The target is the TIR-like domain-containing Thoeris protein ThsB, from bacteria.

Target sequence: METKHVFISHHSADEENIQKMKDLLLSKGYQIKNSSIDSSKPNDAMEENYIKSLLRPRIEWASTMVVLIGPDTHTRDWVNWEIEYANSLSKRIIGVYINGAGDSDVPDSFNDCGDALVGWTGDRIIGAIEGEIDNIDNNWQKPDGTPRPTISLGGSEC

Starting binder sequence: QLLTKDEKMDLMEEIEKEFHKLYEVAKENKNEEAFKEVLKALDFFVDKVGEAPVTKKEMFDIAKEALSIVKNPDLAESKKEMLEILAEV

Structure prediction before any mutation:
């Protein structure tokens, strides 16, 4: 069983969902190792830069960034930076809706840079990680699993 | 002797914990210059390690080189402790 290296971009309150995702994927015979850390809200710019220095090698280490998309609980600037950095390294970037998420919760940088957007099912998450589900195939989902049109805003450098 | 990808991440996390101790001392002392030195050292370490496969010795040598950036006296004891840990390779 080969372990897939991921960086799960999340709000600190979402740590339970990281373990739930690991368990869900393992139940399908798919093993992941996560390099992400709790991204505490920085108190100032120097602390922000320190946290970024911790995050950069973890994002570089992963082959895939998994963005957990939930209701208004994450900092938009922080998650957007992570996505833009992962994109600058040509990492695969997928989005996964968690409980309570709406379509409006999808970060702007994910709309510009994301490769796949799926609901919380093992087969769809694995397909998104492995490239079987991709935005090119117009296979984005809304939280209820129905099709979401692909969006290109042209605002982010992707 | 090259580290596997998993071993490299695990060792990176161990070294980051040592840099975090320096960060916490600088923060407790409210010493902005010491804090800037720790940031520069961590950035140097990350940049130097992150590009290629490395051995454990090479990672520790890079960490020692990064620590040479840290010169503030408020960090001297913590720096010494970290150097002792890095010397055990």
């Amino acid at each position: 069983m080969e372990t897939k290296h991921v960086f799960i971009s999340h709000h600190s309150a979402d740590e339970e969902n990281i373990q739930k995702m690991k368990d869900l994927l393992l139940s399908k015979g798919y093993q992941i190792k996560n390099s992400s850390i709790d991204s505490s809200k920085p108190n100032d710019a120097m602390e922000e830069n320190y946290i970024k220095s911790l995050l950069r090698p973890r994002i570089e280490w992963a082959s895939t960034m998994v963005v957990l998309i939930g209701p208004d609980t994450h900092t938009r600037d922080w998650v957007n930076w992570e996505i833009e950095y992962a994109n600058s390294l040509s990492k695969r970037i997928i989005g996964v809706y968690i409980n309570g998420a709406g379509d409006s919760d999808v970060p702007d940088s994910f709309n510009d840079c994301g490769d796949a957007l799926v609901g919380w099912t093992g087969d769809r998450i694995i397909g998104a990680i492995e490239g079987e589900i991709d935005n090119i195939d117009n296979n984005w989902q809304k939280p209820d699993g129905t099709p979401r049109p692909t969006i290109s805003l042209g605002g982010s450098e992707c | 002797q090259l580290l596997t990808k998993d071993e490299k991440m695990d060792l990176m996390e161990e070294i980051e914990k040592e840099f975090h101790k320096l960060y916490e001392v600088a923060k407790e002392n409210k010493n902005e210059e010491a804090f800037k030195e720790v940031l520069k050292a961590l950035d140097f370490f990350v940049d130097k390690v992150g590009e290629a496969p490395v051995t454990k010795k090479e990672m520790f040598d890079i960490a020692k080189e990064a620590l040479s950036i840290v010169k503030n006296p408020d960090l001297a004891e913590s720096k010494k402790e970290m150097l002792e840990i890095l010397a055990e390779v």

Nothing here is measured in a lab: every structure and every outcome is a computed prediction.

## Variant 1: L42W

What happens when L42, in the binder's second helix, becomes tryptophan?

Result: Predicted affinity is essentially unchanged, and the starting design remains the incumbent. L42 packs against target Y50 and S53. The tryptophan leaves Y50 but keeps S53 and hydrogen bonds to its backbone. Binder E13 gains contact with target R58, while binder M12 loses target P57 and binder D43 loses its hydrogen bond to target S53. Gains and losses may cancel.

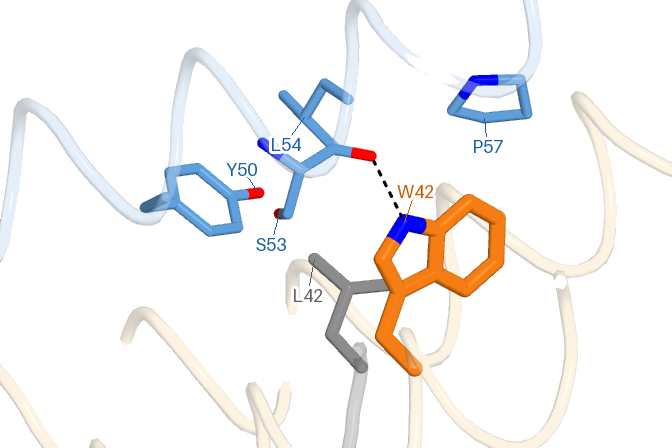
L42W near target Y50, S53, L54 and P57, with the old side chain in gray, the new one in orange and target residues in blue. The close-ups each come from a single predicted structure, whose polar contacts are dashed; a bond that most other predictions lack is treated as absent in the text.

## Variant 2: Y23I

How does the binder fare with isoleucine replacing Y23 in its first helix?

Result: It is predicted to bind more weakly, so the swap is dropped. Y23 lies against target Y50 and hydrogen bonds to target E47. Isoleucine keeps the Y50 contact but has neither ring nor hydroxyl. A new salt bridge from binder D47 to target R56 apparently does not compensate.

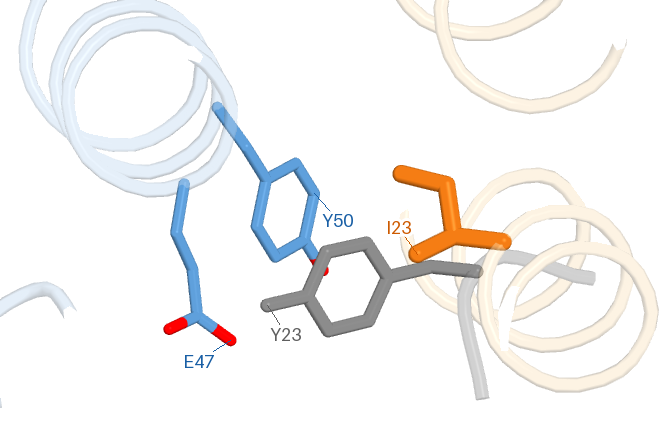
Y23I beside target E47 and Y50.

## Variant 3: M9S

What follows from putting serine in place of M9 in the binder's first helix?

Result: Predicted affinity is far lower, and M9 stays. Methionine rests against target R58 and W61, a surface that a short, polar serine probably cannot cover. The variant cannot be placed reliably on the target, so its contacts are unknown.

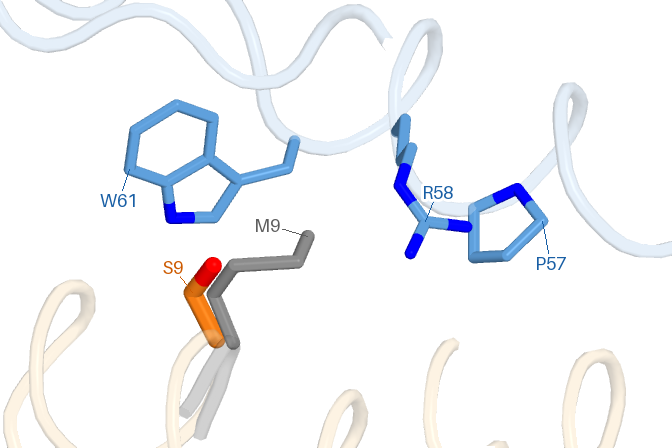
M9S with target P57, R58 and W61.

## Variant 4: M9F

And if the same binder position takes phenylalanine?

Result: This variant is predicted to bind more tightly and becomes the incumbent. F9 keeps methionine's contacts with target R58 and W61 and also reaches target S35. A flat, nonpolar ring plausibly fills the space beside the arginine and tryptophan better than a flexible chain does.

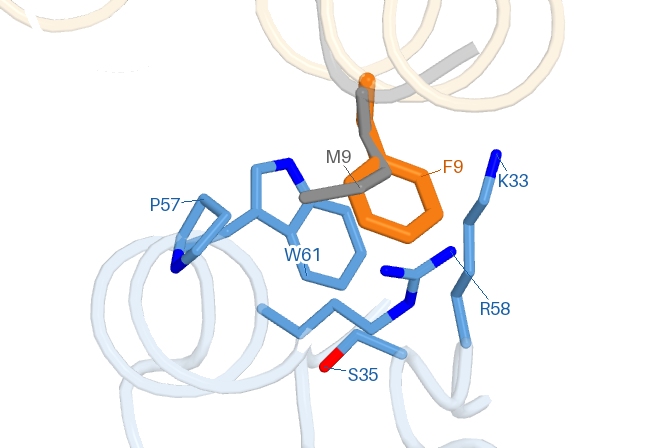
M9F among target K33, S35, P57, R58 and W61.

## Variant 5: F35Y

What does adding a hydroxyl to F35, in the binder's second helix, do?

Result: Predicted affinity is lower than the incumbent's, so F35 is retained. Phenylalanine packs against target M46, E47 and Y50. Tyrosine hydrogen bonds to the backbone of M46 and E47, but packs only on M46. Accommodating the hydroxyl may shift the ring, costing more than the new bonds return.

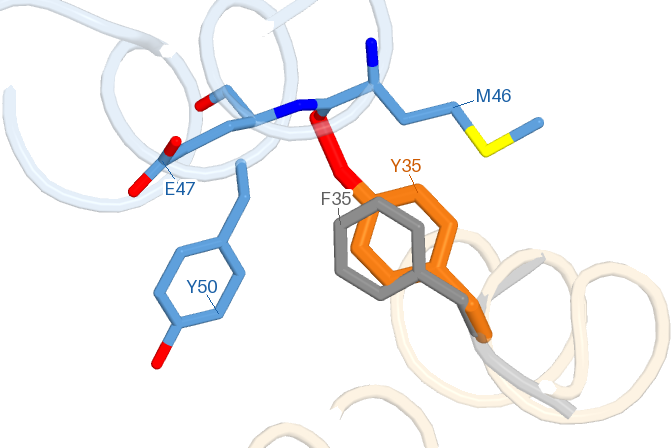
F35Y next to target M46, E47 and Y50.

## Variant 6: D43E

How does lengthening D43 to glutamate, in the binder's second helix, affect the design?

Result: Predicted binding is about the same, and the incumbent stands. D43 hydrogen bonds to target S53, whereas glutamate only grazes it. That bond seems to contribute little, perhaps because water can satisfy both partners equally well.

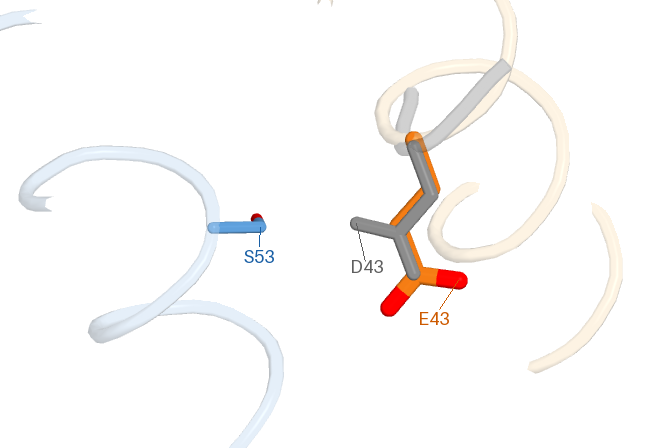
D43E and target S53.

## Variant 7: D6H

What comes of swapping D6, early in the binder's first helix, for histidine?

Result: The variant is predicted to bind much more weakly and is discarded. D6 hydrogen bonds to target H5. Histidine replaces its negative charge with a larger, mostly neutral ring that may suit this partner poorly. No dependable bound arrangement emerges, so there are no new contacts to test that idea against.

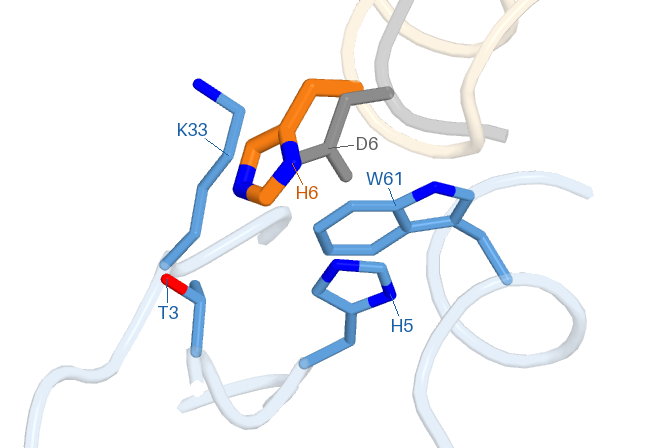
D6H near target T3, H5, K33 and W61.

## Variant 8: L42W

What does L42W do in the binder's second helix now that F9 is present?

Result: Predicted affinity is much higher, and the incumbent now carries both F9 and W42. Here leucine touches target Y50, S53 and L54. Tryptophan gives up Y50, holds S53 and L54, and hydrogen bonds to the S53 backbone, as its ring NH allows.

Binder E13 gains packing on target R58, and binder E51 comes near the like-charged target E60. Binder L39 loses target N49, and binder D43 loses its bond to target S53. Unlike in variant 1, W42 touches L54 and binder M12 keeps target P57. F9 may seat the binder so that the large ring fits, which shows how a swap's value can depend on the rest of the design.

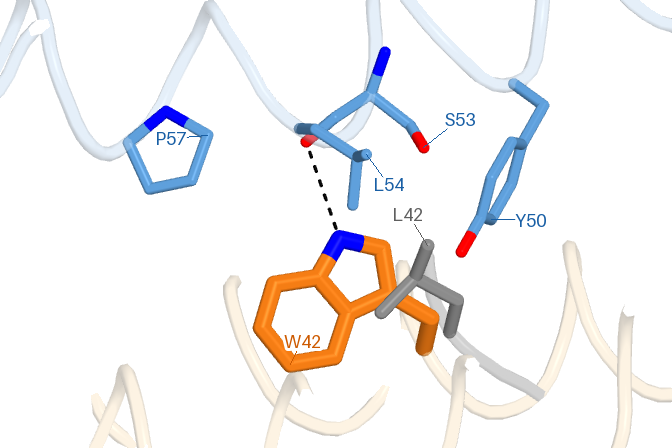
L42W with target Y50, S53, L54 and P57.

## Variant 9: E13F

What is the effect of phenylalanine in place of E13 in the binder's first helix?

Result: Much weaker binding is predicted, and E13 stays. Glutamate both packs against target R58 and forms a salt bridge with it. Phenylalanine touches R58 and P57 but cannot pair with the charge. It may also crowd its neighbours, since binder F9 loses R58 and binder M12 loses P57. Farther away, binder Y23 loses its hydrogen bond to target E47.

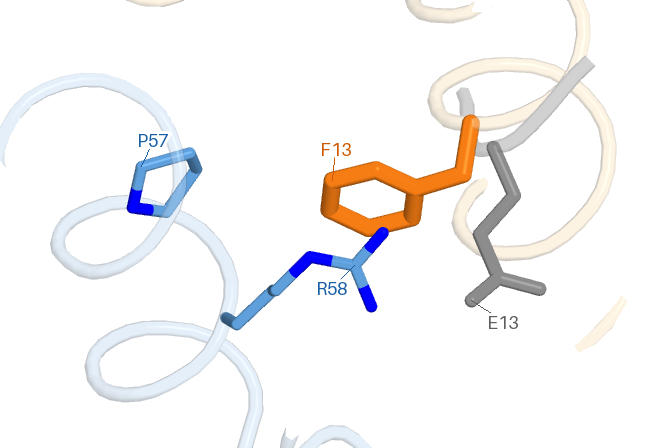
E13F beside target P57 and R58.

## Variant 10: D6E

How does the design respond to glutamate at binder position 6?

Result: Predicted affinity holds level, so the incumbent keeps D6. Aspartate hydrogen bonds to target H5 and touches target K33. Glutamate does both and adds packing on H5. Set beside D6H, this suggests that the acidic group matters more than its exact reach.

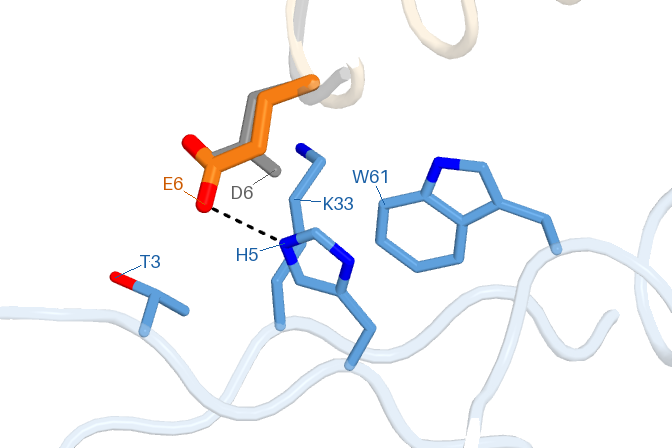
D6E among target T3, H5, K33 and W61.

## Variant 11: L39E

What happens when L39, in the binder's second helix, becomes glutamate?

Result: The variant is predicted to bind about as well as the incumbent and is not adopted. Leucine rests on target Y50, while glutamate touches target N49 instead, and binder F35 picks up target E47. The leucine contact appears dispensable, perhaps because binder H20, Y23 and F35 also lie against Y50.

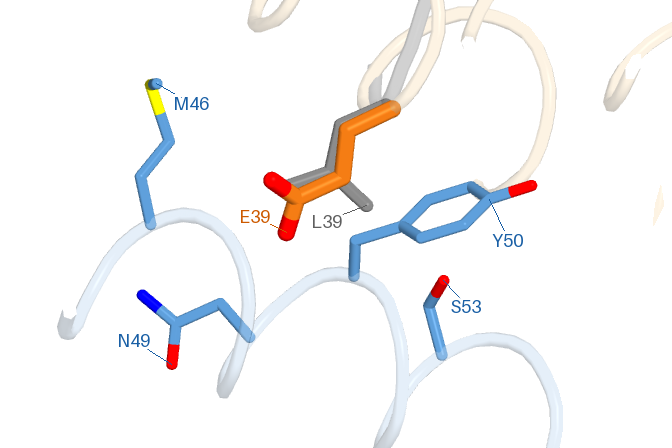
L39E near target M46, N49, Y50 and S53.

## Variant 12: D6F

What about phenylalanine at binder position 6?

Result: Predicted affinity is far lower, and the swap is rejected. The ring packs against target T3, H5 and K33 but cannot make aspartate's hydrogen bond to H5. Binder K5 gains a bond to H5, among other shifts, while binder Y23 loses its bond to target E47 and binder W42 loses target L54. Both rings tried here fare badly and both acids serve, which points to a need for a carboxylate near target H5 and K33.

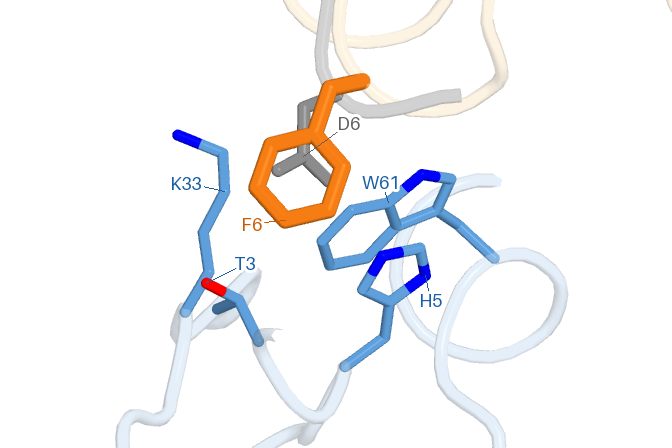
D6F with target T3, H5, K33 and W61.

## Variant 13: D10I

How does isoleucine fare in place of D10 in the binder's first helix?

Result: The binder is predicted to bind far more weakly, so D10 remains. Aspartate forms a salt bridge with target K33, whereas isoleucine finds no lasting contact. Binder D43 and V46 gain contacts with target R56, but binder E13 loses packing on target R58, and binder Y23 and K27 lose their bonds to target E47. The K33 bridge may help position the whole helix.

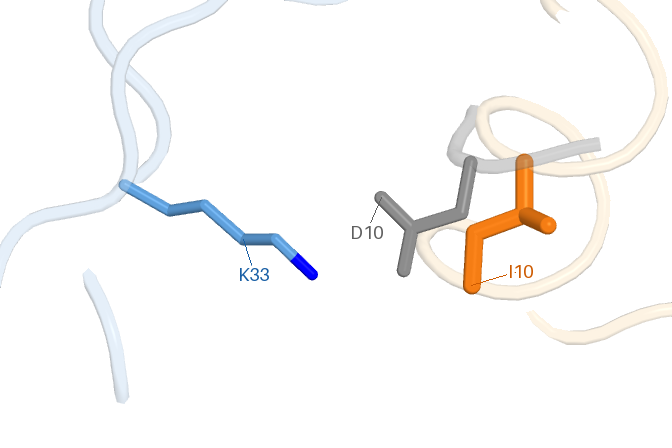
D10I and target K33.

## Variant 14: E51R

What does reversing the charge of E51, in a binder loop, do?

Result: There is no appreciable change in predicted affinity, and the incumbent stands. E51 touches target E60, placing two negative charges close together. Arginine removes that pairing but forms no stable contact of its own. Binder Y23 also loses its bond to target E47, and binder L39 loses target Y50. Either the repulsion is mild or these losses offset its relief.

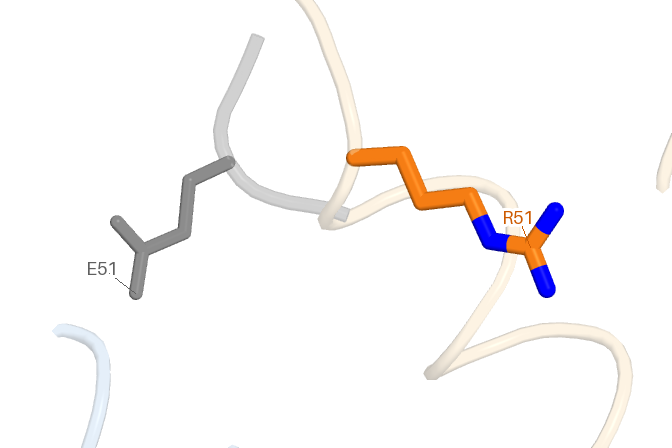
E51R, with the old binder laid onto the new pose and no target residue close enough to draw.

## Variant 15: Y23M

What follows when methionine replaces Y23 in the binder's first helix?

Result: The prediction is for much weaker binding, and Y23 is kept. Like isoleucine, methionine touches target Y50 without hydrogen bonding to target E47. Binder K27 also loses its salt bridge to E47, and binder W42 loses target L54. Since variant 14 sheds the Y23 hydrogen bond at no net cost, the aromatic ring probably matters as well as the hydroxyl.

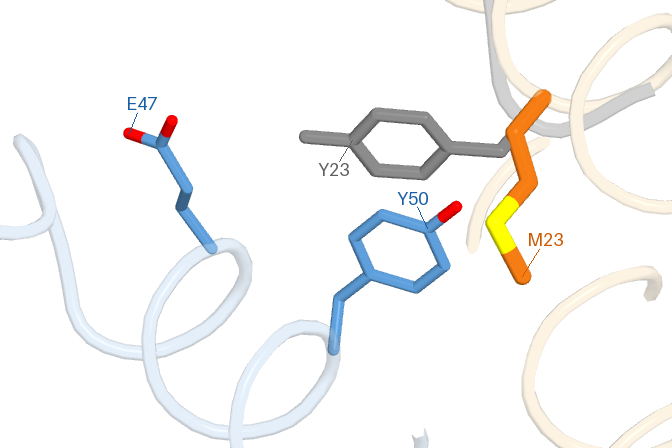
Y23M beside target E47 and Y50.

## Variant 16: K5E

How does the design respond when K5, near the start of the binder's first helix, becomes glutamate?

Result: Predicted affinity stays about where it is, so the swap is not carried forward. Lysine packs against target H5 and W61 and hydrogen bonds to the W61 backbone. Glutamate retains only a separate bond from the binder's own backbone to W61, which needs no particular side chain. Binder Y23 loses its bond to target E47, and binder E51 moves away from target E60. The lysine side chain seems to add little.

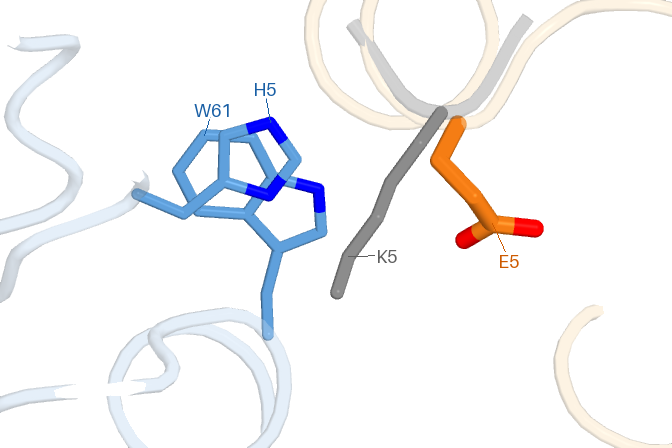
K5E next to target H5 and W61.

## Variant 17: E16F

What is the effect of swapping E16, in the binder's first helix, for phenylalanine?

Result: Predicted affinity ends up much lower, leaving the incumbent in place. E16 packs against target L54 and forms a salt bridge with target R58, and phenylalanine keeps only the packing. Binder E13 and H20 lose packing on target R58 and Y50 respectively, and binder Y23 loses its bond to target E47. Together with E13F, this suggests that R58 is best served by both acids.

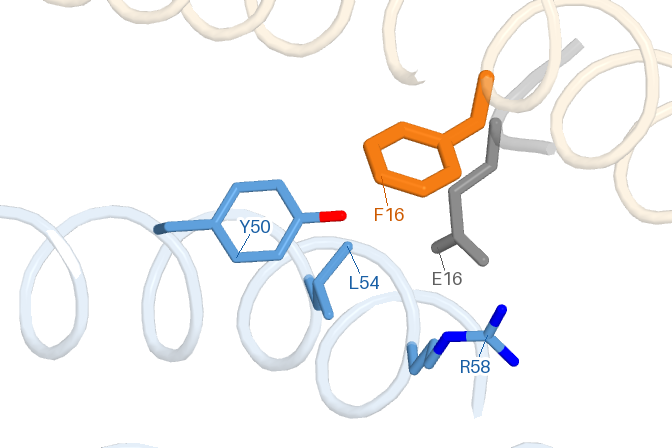
E16F with target Y50, L54 and R58.

## Variant 18: F9W

What happens when F9, in the binder's first helix, becomes tryptophan?

Result: This variant is predicted to bind far more weakly, so F9 stays. Tryptophan keeps phenylalanine's contacts with target S35, R58 and W61 and adds target P57. However, binder K5 loses its backbone bond to W61, binder M12 loses P57 and binder E13 loses packing on R58. The double ring may be too large, pushing its neighbours off the target.

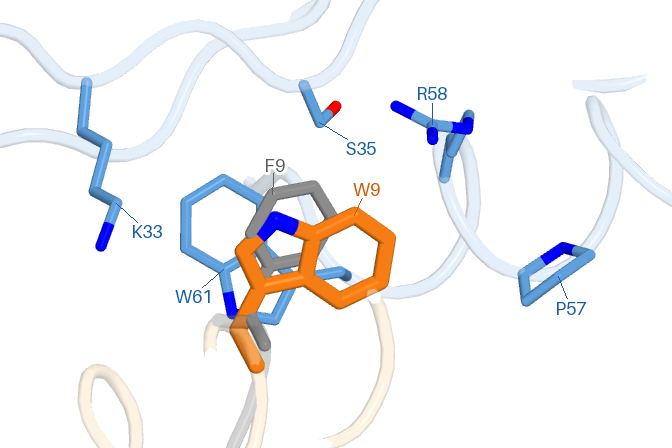
F9W among target K33, S35, P57, R58 and W61.

## The final design

The best design carries M9F and L42W and is predicted to bind far more tightly than the starting binder, with a confidently modelled interface.

Final binder sequence: QLLTKDEKFDLMEEIEKEFHKLYEVAKENKNEEAFKEVLKAWDFFVDKVGEAPVTKKEMFDIAKEALSIVKNPDLAESKKEMLEILAEV

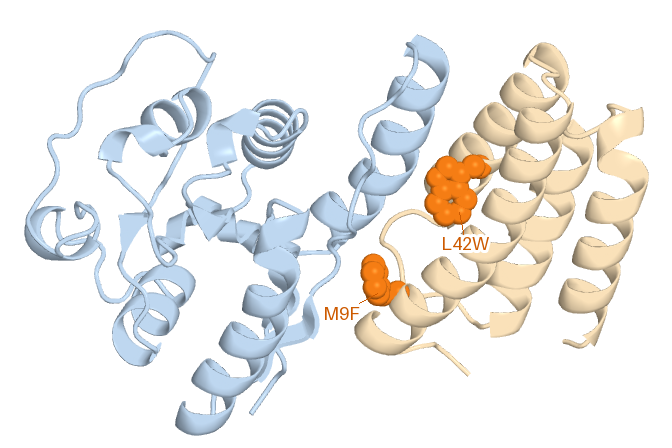
The whole final complex, with the target in pale blue, the binder in pale orange and the side chains that differ from the start as orange spheres.

## What this target wants

The predictions favor a row of acids along the binder's first helix: aspartate or glutamate at position 6 for target H5 and K33, D10 for target K33, and E13 and E16 for target R58. Between them, position 9 needs a nonpolar side chain of the right size against target S35, R58 and W61. Phenylalanine does best, methionine is workable, and serine and tryptophan fare badly.

Aromatic residues are favored elsewhere: binder Y23 against target E47 and Y50, binder F35 against target M46 and Y50, and binder W42 against target S53 and L54. The benefit of W42 appears only with F9 present. Binder positions 5, 39, 43 and 51 each tolerate the one swap tried, without predicted gain.

The predictions argue against trading the first helix's key acids for rings or nonpolar side chains, replacing Y23 with an aliphatic residue, or adding a hydroxyl to F35. They favor side chains that match the target's charges and leave neighbouring contacts intact over those that simply touch more of its surface.